# Fitting a minibinder to the helical face of a PpiC domain

How does a small protein cover a surface where greasy side chains lie among charges and hydroxyl groups? Burying hydrocarbon is generally favorable, but a polar group taken out of water needs a new partner. This is the problem posed by a mostly helical site on the target, a PpiC domain-containing protein from Nitrospinota.

Target sequence: MVGFSHQIQVRHIVVDKPEVAELLKSTINEVKNAAGRVKMLMRLAEKYSLCPSKEDGGNLGWIVLAEDDPRKKAPDPVLENRELEDLIRDAVKKMLINRGELYGPVKTGQGHHLIIISNEFGAERSTEFTGSAL

Starting minibinder, 73 residues: LKKLIDLSFSILADLFHDVPDPRVERFLRRARKKAKKKARSPKDVVKMFIKALKEQRKLVDKIRAEERLLNGN

Co-folded model of the target and the binder:
């Protein structure tokens, strides 16, 4: 499975108050399995997120973490919220985000974000296939 | 403050909306009323929400266990 760019599909909820982010975080973390947490985040994003991505369960698309093309020095940015993308990339680099685990709250100019990795391609062996369905 | 309380209890109602038991409705009503009377800050609301979330989970677990006994499951 190695030989292509390492990519993650990210979803988020953004709210304007940190207390609301804490309420939503607590709710999502009551769900015991990774797929369930992703579904709960999608449901809550549709109702409470301030971002237009709410209409697709918080889907922000795919972030390229490692470019497999040696001619490129760094992956191209993909999110409109560059501050959020930088925070996500840093969290992944520091191994603070695992697939299906909620990360946050983190603050940007857009508000307070809760972030989840809903899918992944090109992962290193240390990020194994548990929950490969979601 | 009032809007945060209302949002909090909307979230709790959404979480177990598929459990149509009057004990859950009564719990949420009483917990919301208590929060409106006692919460003095957004931090109070968050603390009360976390407590209510755990208590609601326990109540729902009890209701589901009772349903299994009645249904032979």

All structures and outcomes here are computed predictions, not laboratory measurements. Each trial makes one substitution in the best design so far, and only improvements are carried forward.

## The two contact helices

What happens when the binder's Ser10, in helix 1, is changed to Leu?

The substitution is predicted to be harmless but no help, so Ser10 stays. Either side chain only grazes the target's Tyr48, which suggests that the extra hydrocarbon finds little to cover.

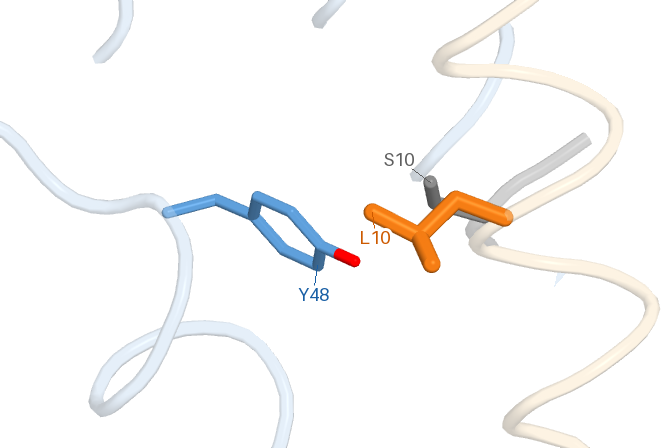
Ser10 to Leu beside target Tyr48, with the old side chain in gray, the new one in orange and the target in blue. Here and below, any dashes link polar atoms that lie close in one sampled model; the discussion ignores those that don't recur across predictions.

How does the binder fare with Phe49 to Tyr, in helix 3?

This is predicted to strengthen binding, and Tyr49 is carried forward. The ring still rests against the target's Leu23, while the added hydroxyl forms a hydrogen bond to target Thr27. The gain probably comes from pairing a polar group without giving up the nonpolar contact.

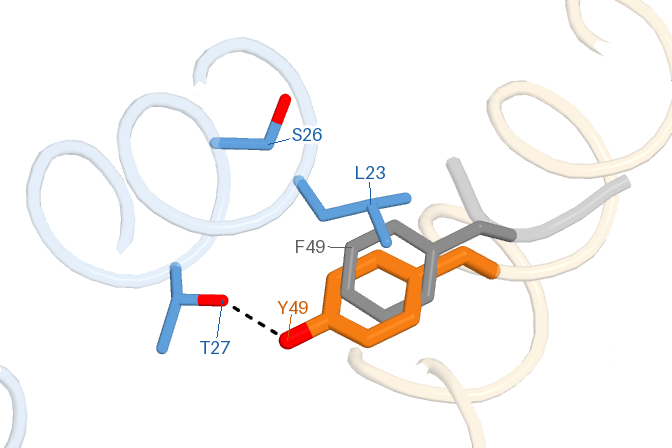
Phe49 to Tyr, with target Leu23, Ser26 and Thr27.

One turn earlier in that helix, what does Val46 to Ile do?

Binding is expected to stay about the same, and Val46 remains. Valine lies against the target's Glu19, Glu22 and Leu23, whereas isoleucine keeps only Glu22. The exact set of contacts seems to matter little for this small change in shape.

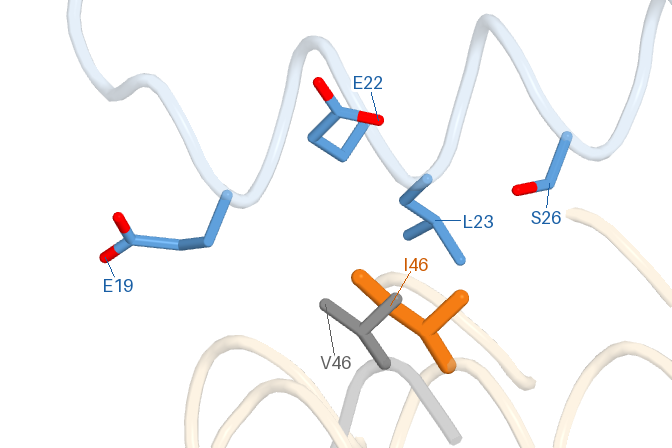
Val46 to Ile, with target Glu19, Glu22, Leu23 and Ser26.

What follows from Leu7 to Trp, in the binder's helix 1?

The variant is predicted to bind more weakly. Leucine sits against the target's Val20 and Tyr48, and tryptophan reaches these and Leu23 as well. Touching more residues need not mean fitting better, and the rigid indole may be too bulky here.

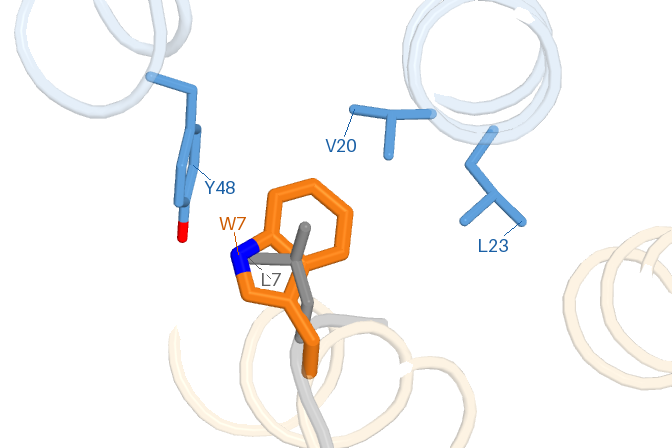
Leu7 to Trp, with target Val20, Leu23 and Tyr48.

And Ile11 to Thr, a turn further along?

This is expected to hurt badly. Isoleucine nestles among the target's Leu23, Leu24 and Tyr48, while threonine leaves all of them and meets Thr27 instead. Both side chains branch near the backbone, but threonine is shorter and polar, so it probably leaves this hydrophobic patch poorly covered.

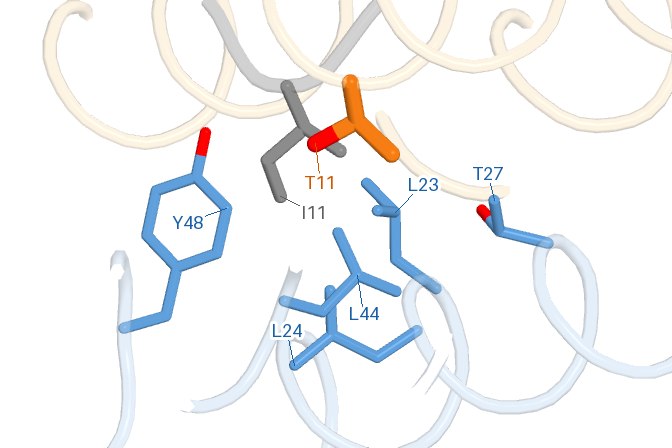
Ile11 to Thr, with target Leu23, Leu24, Thr27, Leu44 and Tyr48.

## The loop after helix 1

What is the effect of His17 to Met in the binder's loop?

The predicted effect is neutral, and His17 stays. Histidine and methionine alike only brush the target's Arg43, as might be expected of a position on the rim of the interface.

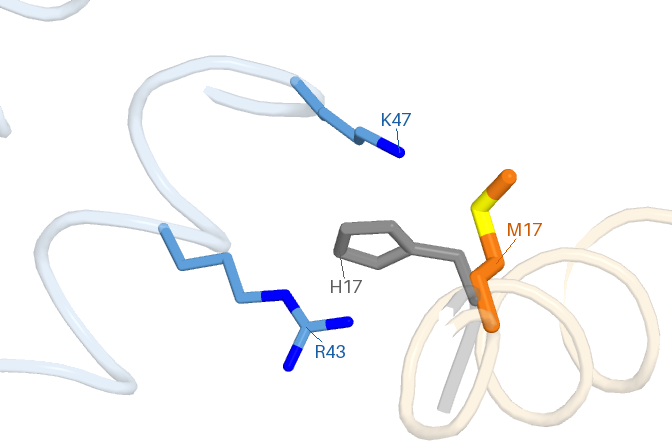
His17 to Met, with target Arg43 and Lys47.

Next door, how does Phe16 to Tyr turn out?

It is expected to help, and Tyr16 joins Tyr49 in the best design so far. Neither ring makes a lasting contact with the target, so the contacts do not explain the gain. An effect on the loop's own shape is one possibility.

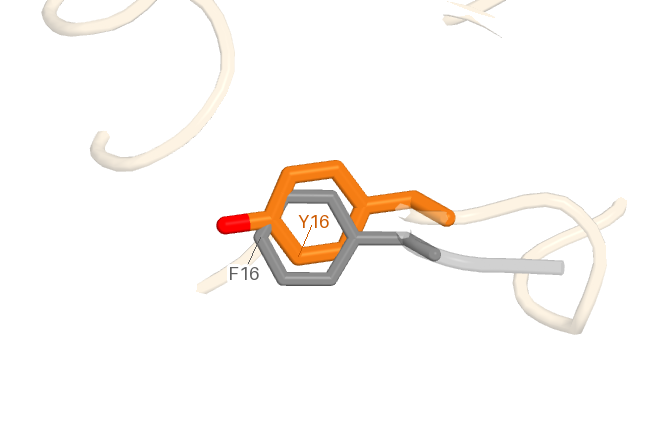
Phe16 to Tyr, with no target residue near enough to be drawn.

## Around the target's Glu19 and Leu23

What does Leu4 to Glu do near the start of the binder's helix 1?

It is predicted to weaken binding greatly. Leucine leans on the target's Glu19, but glutamate loses that contact and hardly reaches target Lys17. The binder's Pro42 also parts from Glu19. Losing nonpolar surface while bringing a negative charge near an acidic residue is a plausible cause.

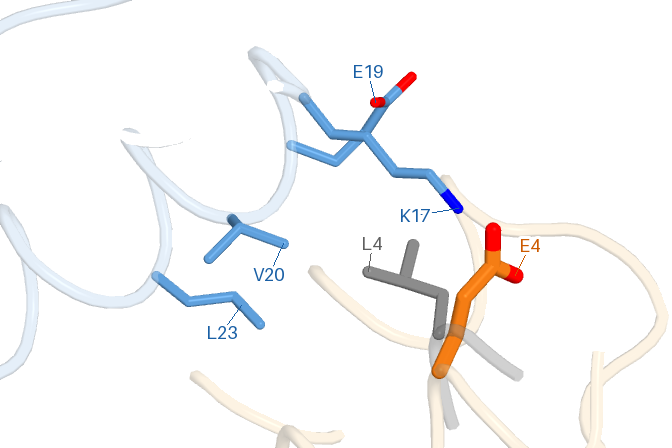
Leu4 to Glu, with target Lys17, Glu19, Val20 and Leu23.

How about Ser8 to Asp, on the same helix?

This variant is predicted to bind far more weakly. Serine only skims the target's Leu23, while aspartate presses against it. A carboxylate is costly to take out of water, and a leucine side chain offers it no partner, which probably accounts for the loss.

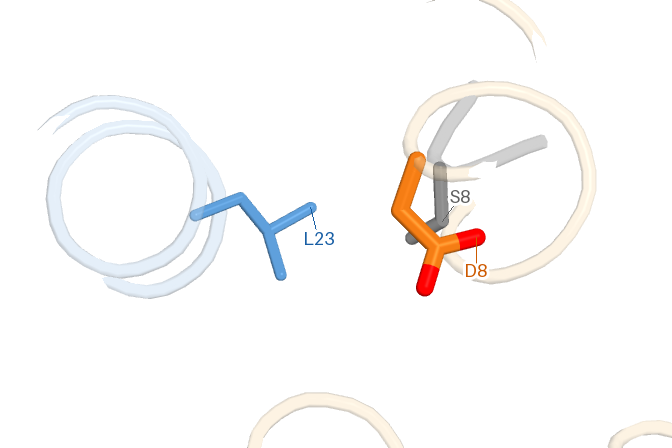
Ser8 to Asp, with target Leu23.

What comes of Val46 to Phe in the binder's helix 3?

The substitution is predicted to be very harmful. Phenylalanine keeps valine's contacts with the target's Glu22 and Leu23 but loses Glu19. Isoleucine loses that contact too without penalty, so the ring's bulk is the likelier problem.

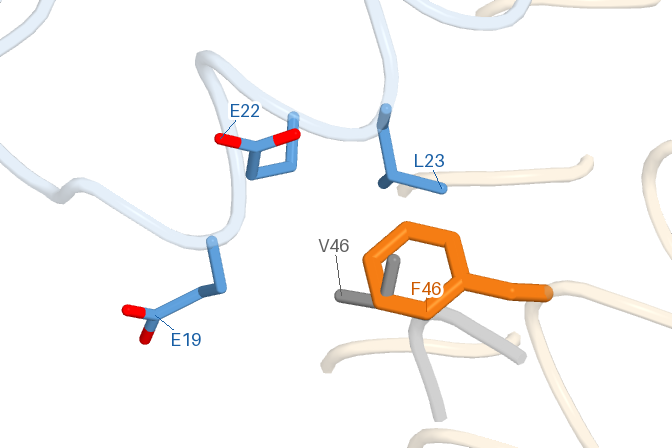
Val46 to Phe, with target Glu19, Glu22 and Leu23.

Where does Tyr49 to His leave the binder?

It is predicted to bind more tightly, and His49 is carried forward with Tyr16. Histidine retains both the packing against target Leu23 and the hydrogen bond to target Thr27, and it adds a hydrogen bond to the backbone of Leu23. From Phe to Tyr to His, the trend suggests that this spot rewards a ring that also pairs with nearby polar groups.

Other contacts shift too and may contribute. For example, binder Ser10 gains a hydrogen bond to target Tyr48, while binder Leu4 eases away from target Glu19.

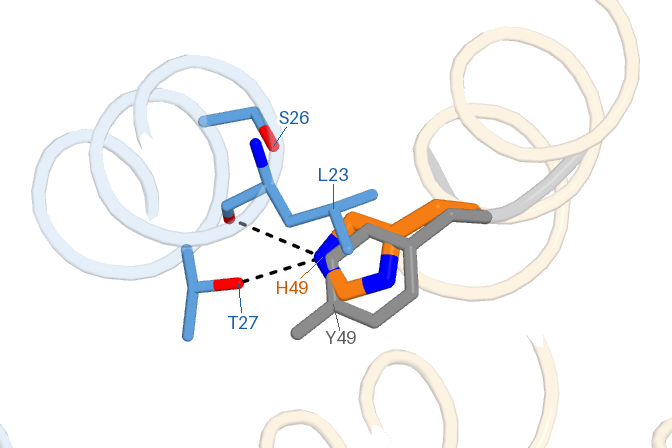
Tyr49 to His, with target Leu23, Ser26 and Thr27.

## The flanks of the hydrophobic patch

Back in the binder's loop, what does His17 to Tyr do?

It is expected neither to help nor to hurt, so His17 is retained. Histidine now lies against the target's Arg43, and tyrosine does the same. Together with the methionine trial, this points to a tolerant position.

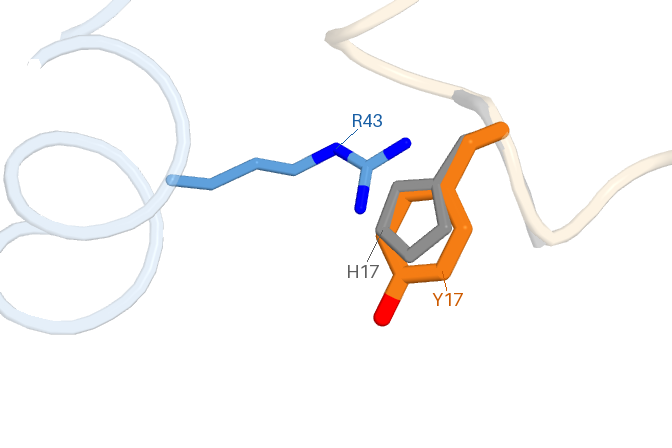
His17 to Tyr, with target Arg43.

How does the binder respond to Val46 to Tyr?

Predicted binding weakens sharply. Tyrosine keeps valine's contacts with the target's Glu19 and Glu22 and adds Leu23, but across the interface binder Asp14 loses its salt bridge to target Arg43. As with phenylalanine, a large ring may not fit without shifting how the binder sits.

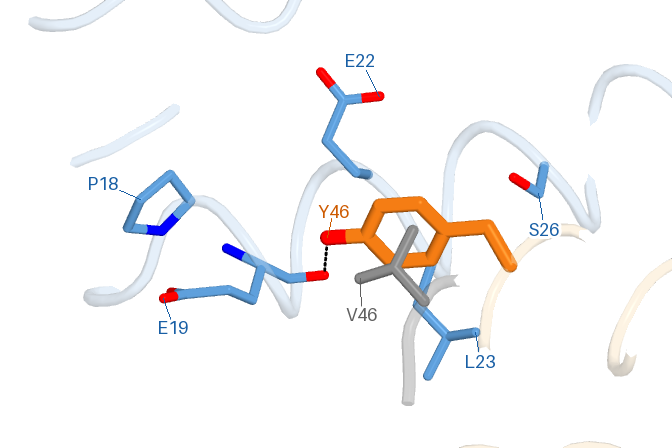
Val46 to Tyr, with target Pro18, Glu19, Glu22, Leu23 and Ser26.

Further along helix 3, what is the result of Leu53 to Gly?

It is predicted to be harmless, though with no gain Leu53 stays. Leucine covers the target's Ser26 and Thr27, whereas glycine makes only a glancing contact with Glu30. The binder's His49 gains a hydrogen bond to Ser26 and its Ile50 settles against the same residue, which may make up for the missing side chain.

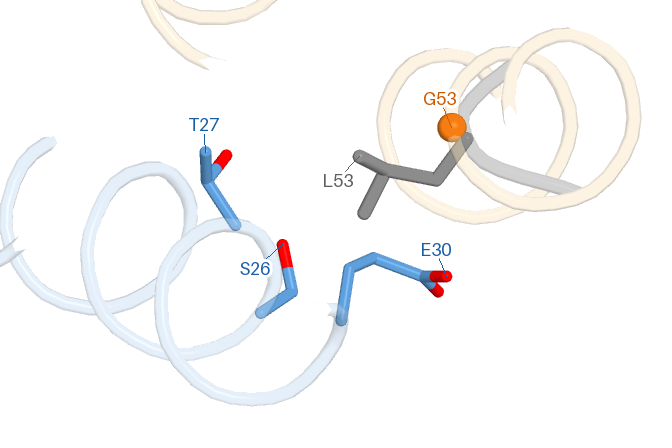
Leu53 to Gly, with target Ser26, Thr27 and Glu30.

What about Leu7 to Ile in the binder's helix 1?

Little change in binding is predicted, and Leu7 is kept. Isoleucine holds on to the target's Val20 but lets go of Tyr48. Set beside tryptophan, this suggests that a medium-sized aliphatic side chain is what suits the position.

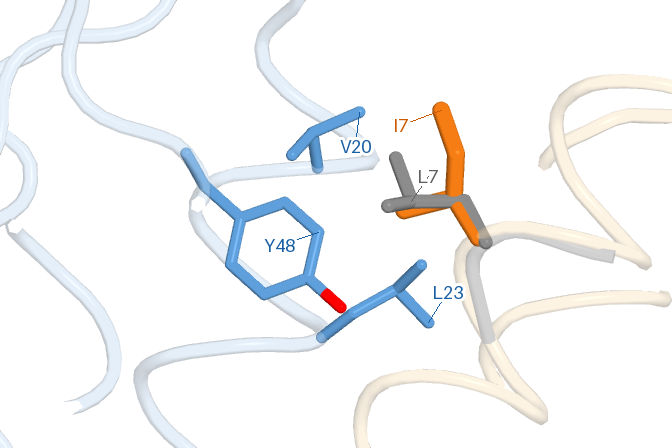
Leu7 to Ile, with target Val20, Leu23 and Tyr48.

## The acidic ends of the site

What happens with Arg57 to Trp, in the binder's helix 3?

This is expected to hurt a great deal. Arginine forms a salt bridge with the target's Glu30, although it also lies near the positive charge of target Lys32. Tryptophan rests against Glu30 and Val31, but that packing apparently cannot replace the charge pair.

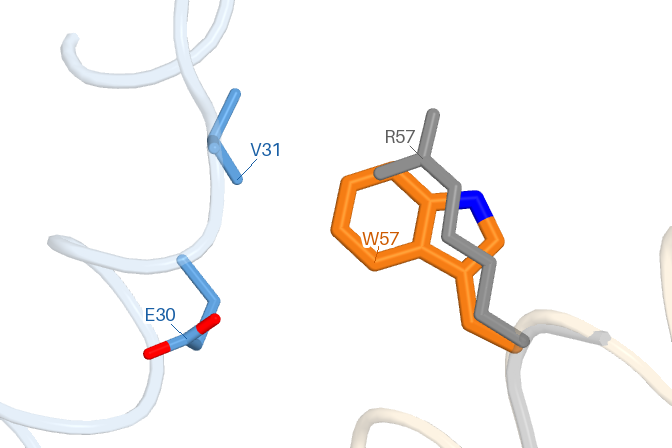
Arg57 to Trp, with target Glu30 and Val31 and the old binder overlaid on the new pose.

How does Arg57 to Tyr compare with the best design so far?

It is predicted to bind much more weakly. The salt bridge to target Glu30 disappears, and tyrosine finds no stable contact in its place. As with tryptophan, binder Asp14 also loses its salt bridge to target Arg43, so the disturbance seems to spread.

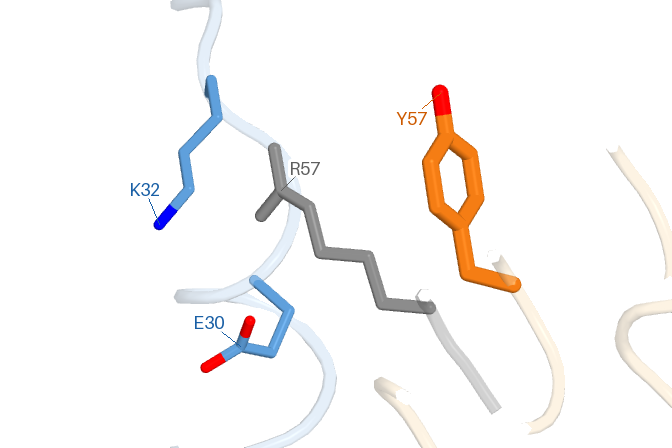
Arg57 to Tyr, with target Glu30 and Lys32.

And what of Arg57 to Asn?

Asparagine is predicted to be harmful, though less so than the aromatic residues. Short and uncharged, it scarcely reaches the target's Glu30. Every replacement tried here gives up the salt bridge, which suggests that this pairing outweighs any repulsion from target Lys32.

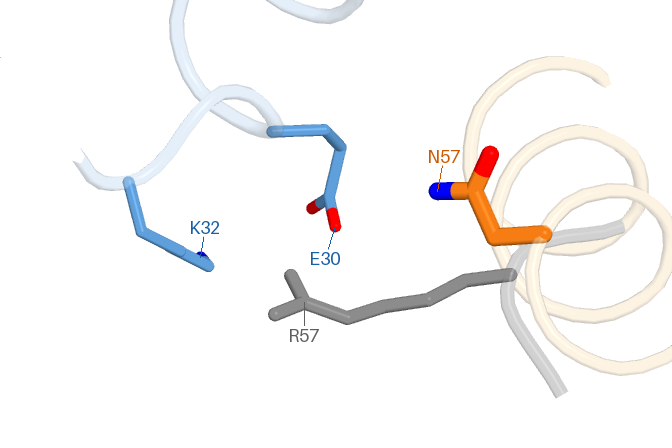
Arg57 to Asn, with target Glu30 and Lys32.

At the opposite end of the site, what does Leu4 to Ala do to the binder?

It is predicted to weaken binding. Leucine now makes only light contact with the target's Glu19, Val20 and Leu23, and alanine retains just a faint touch on Leu23. Since glutamate also does poorly, a sizable nonpolar side chain seems useful here even when loosely packed.

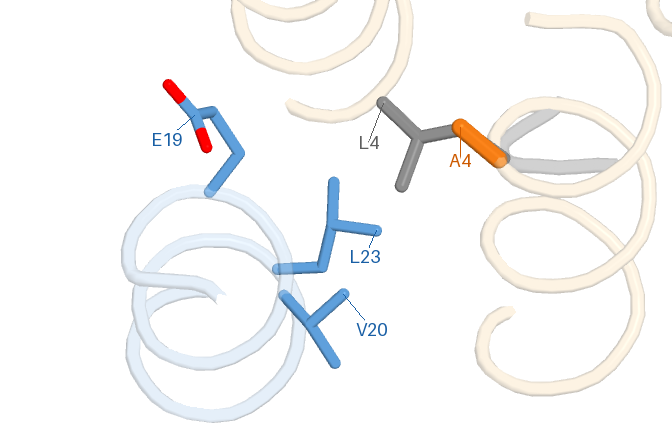
Leu4 to Ala, with target Glu19, Val20 and Leu23.

## The whole interface

The best design overall differs from the start by Phe16 to Tyr and Phe49 to His. It is predicted to bind far more tightly than the starting design, and its interface is modelled with confidence.

Its sequence: LKKLIDLSFSILADLYHDVPDPRVERFLRRARKKAKKKARSPKDVVKMHIKALKEQRKLVDKIRAEERLLNGN

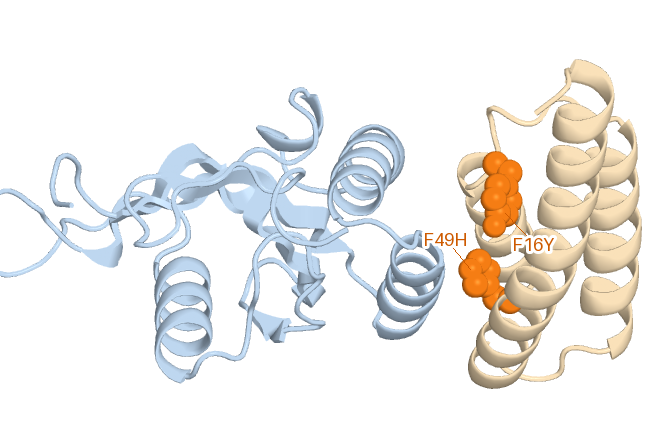
The final complex, with the target in pale blue, the binder in pale orange and the side chains that differ from the start as orange spheres.

The predictions favor a binder with a hydrophobic center and well-matched polar groups around it. On helix 1, that means Ile11 against the target's Leu23, Leu24 and Tyr48, Leu or Ile at position 7 against target Val20, and Leu at position 4. Binder Asp14 pairs with the target's Arg43 and Lys47, although no trial tests it directly.

On helix 3, they favor a compact aliphatic residue at position 46, a hydrogen-bonding ring at 49 (preferably His) facing target Leu23 and Thr27, and Arg57 opposite target Glu30. In the loop, Tyr16 is preferred to Phe for reasons the contacts leave open. Binder positions 10, 17 and 53 tolerate the substitutions tried.

The changes to the binder that the predictions disfavor are negative charge at positions 4 and 8, large aromatic rings at 7 and 46, smaller or more polar side chains at 4 and 11, and the loss of the salt bridge at 57.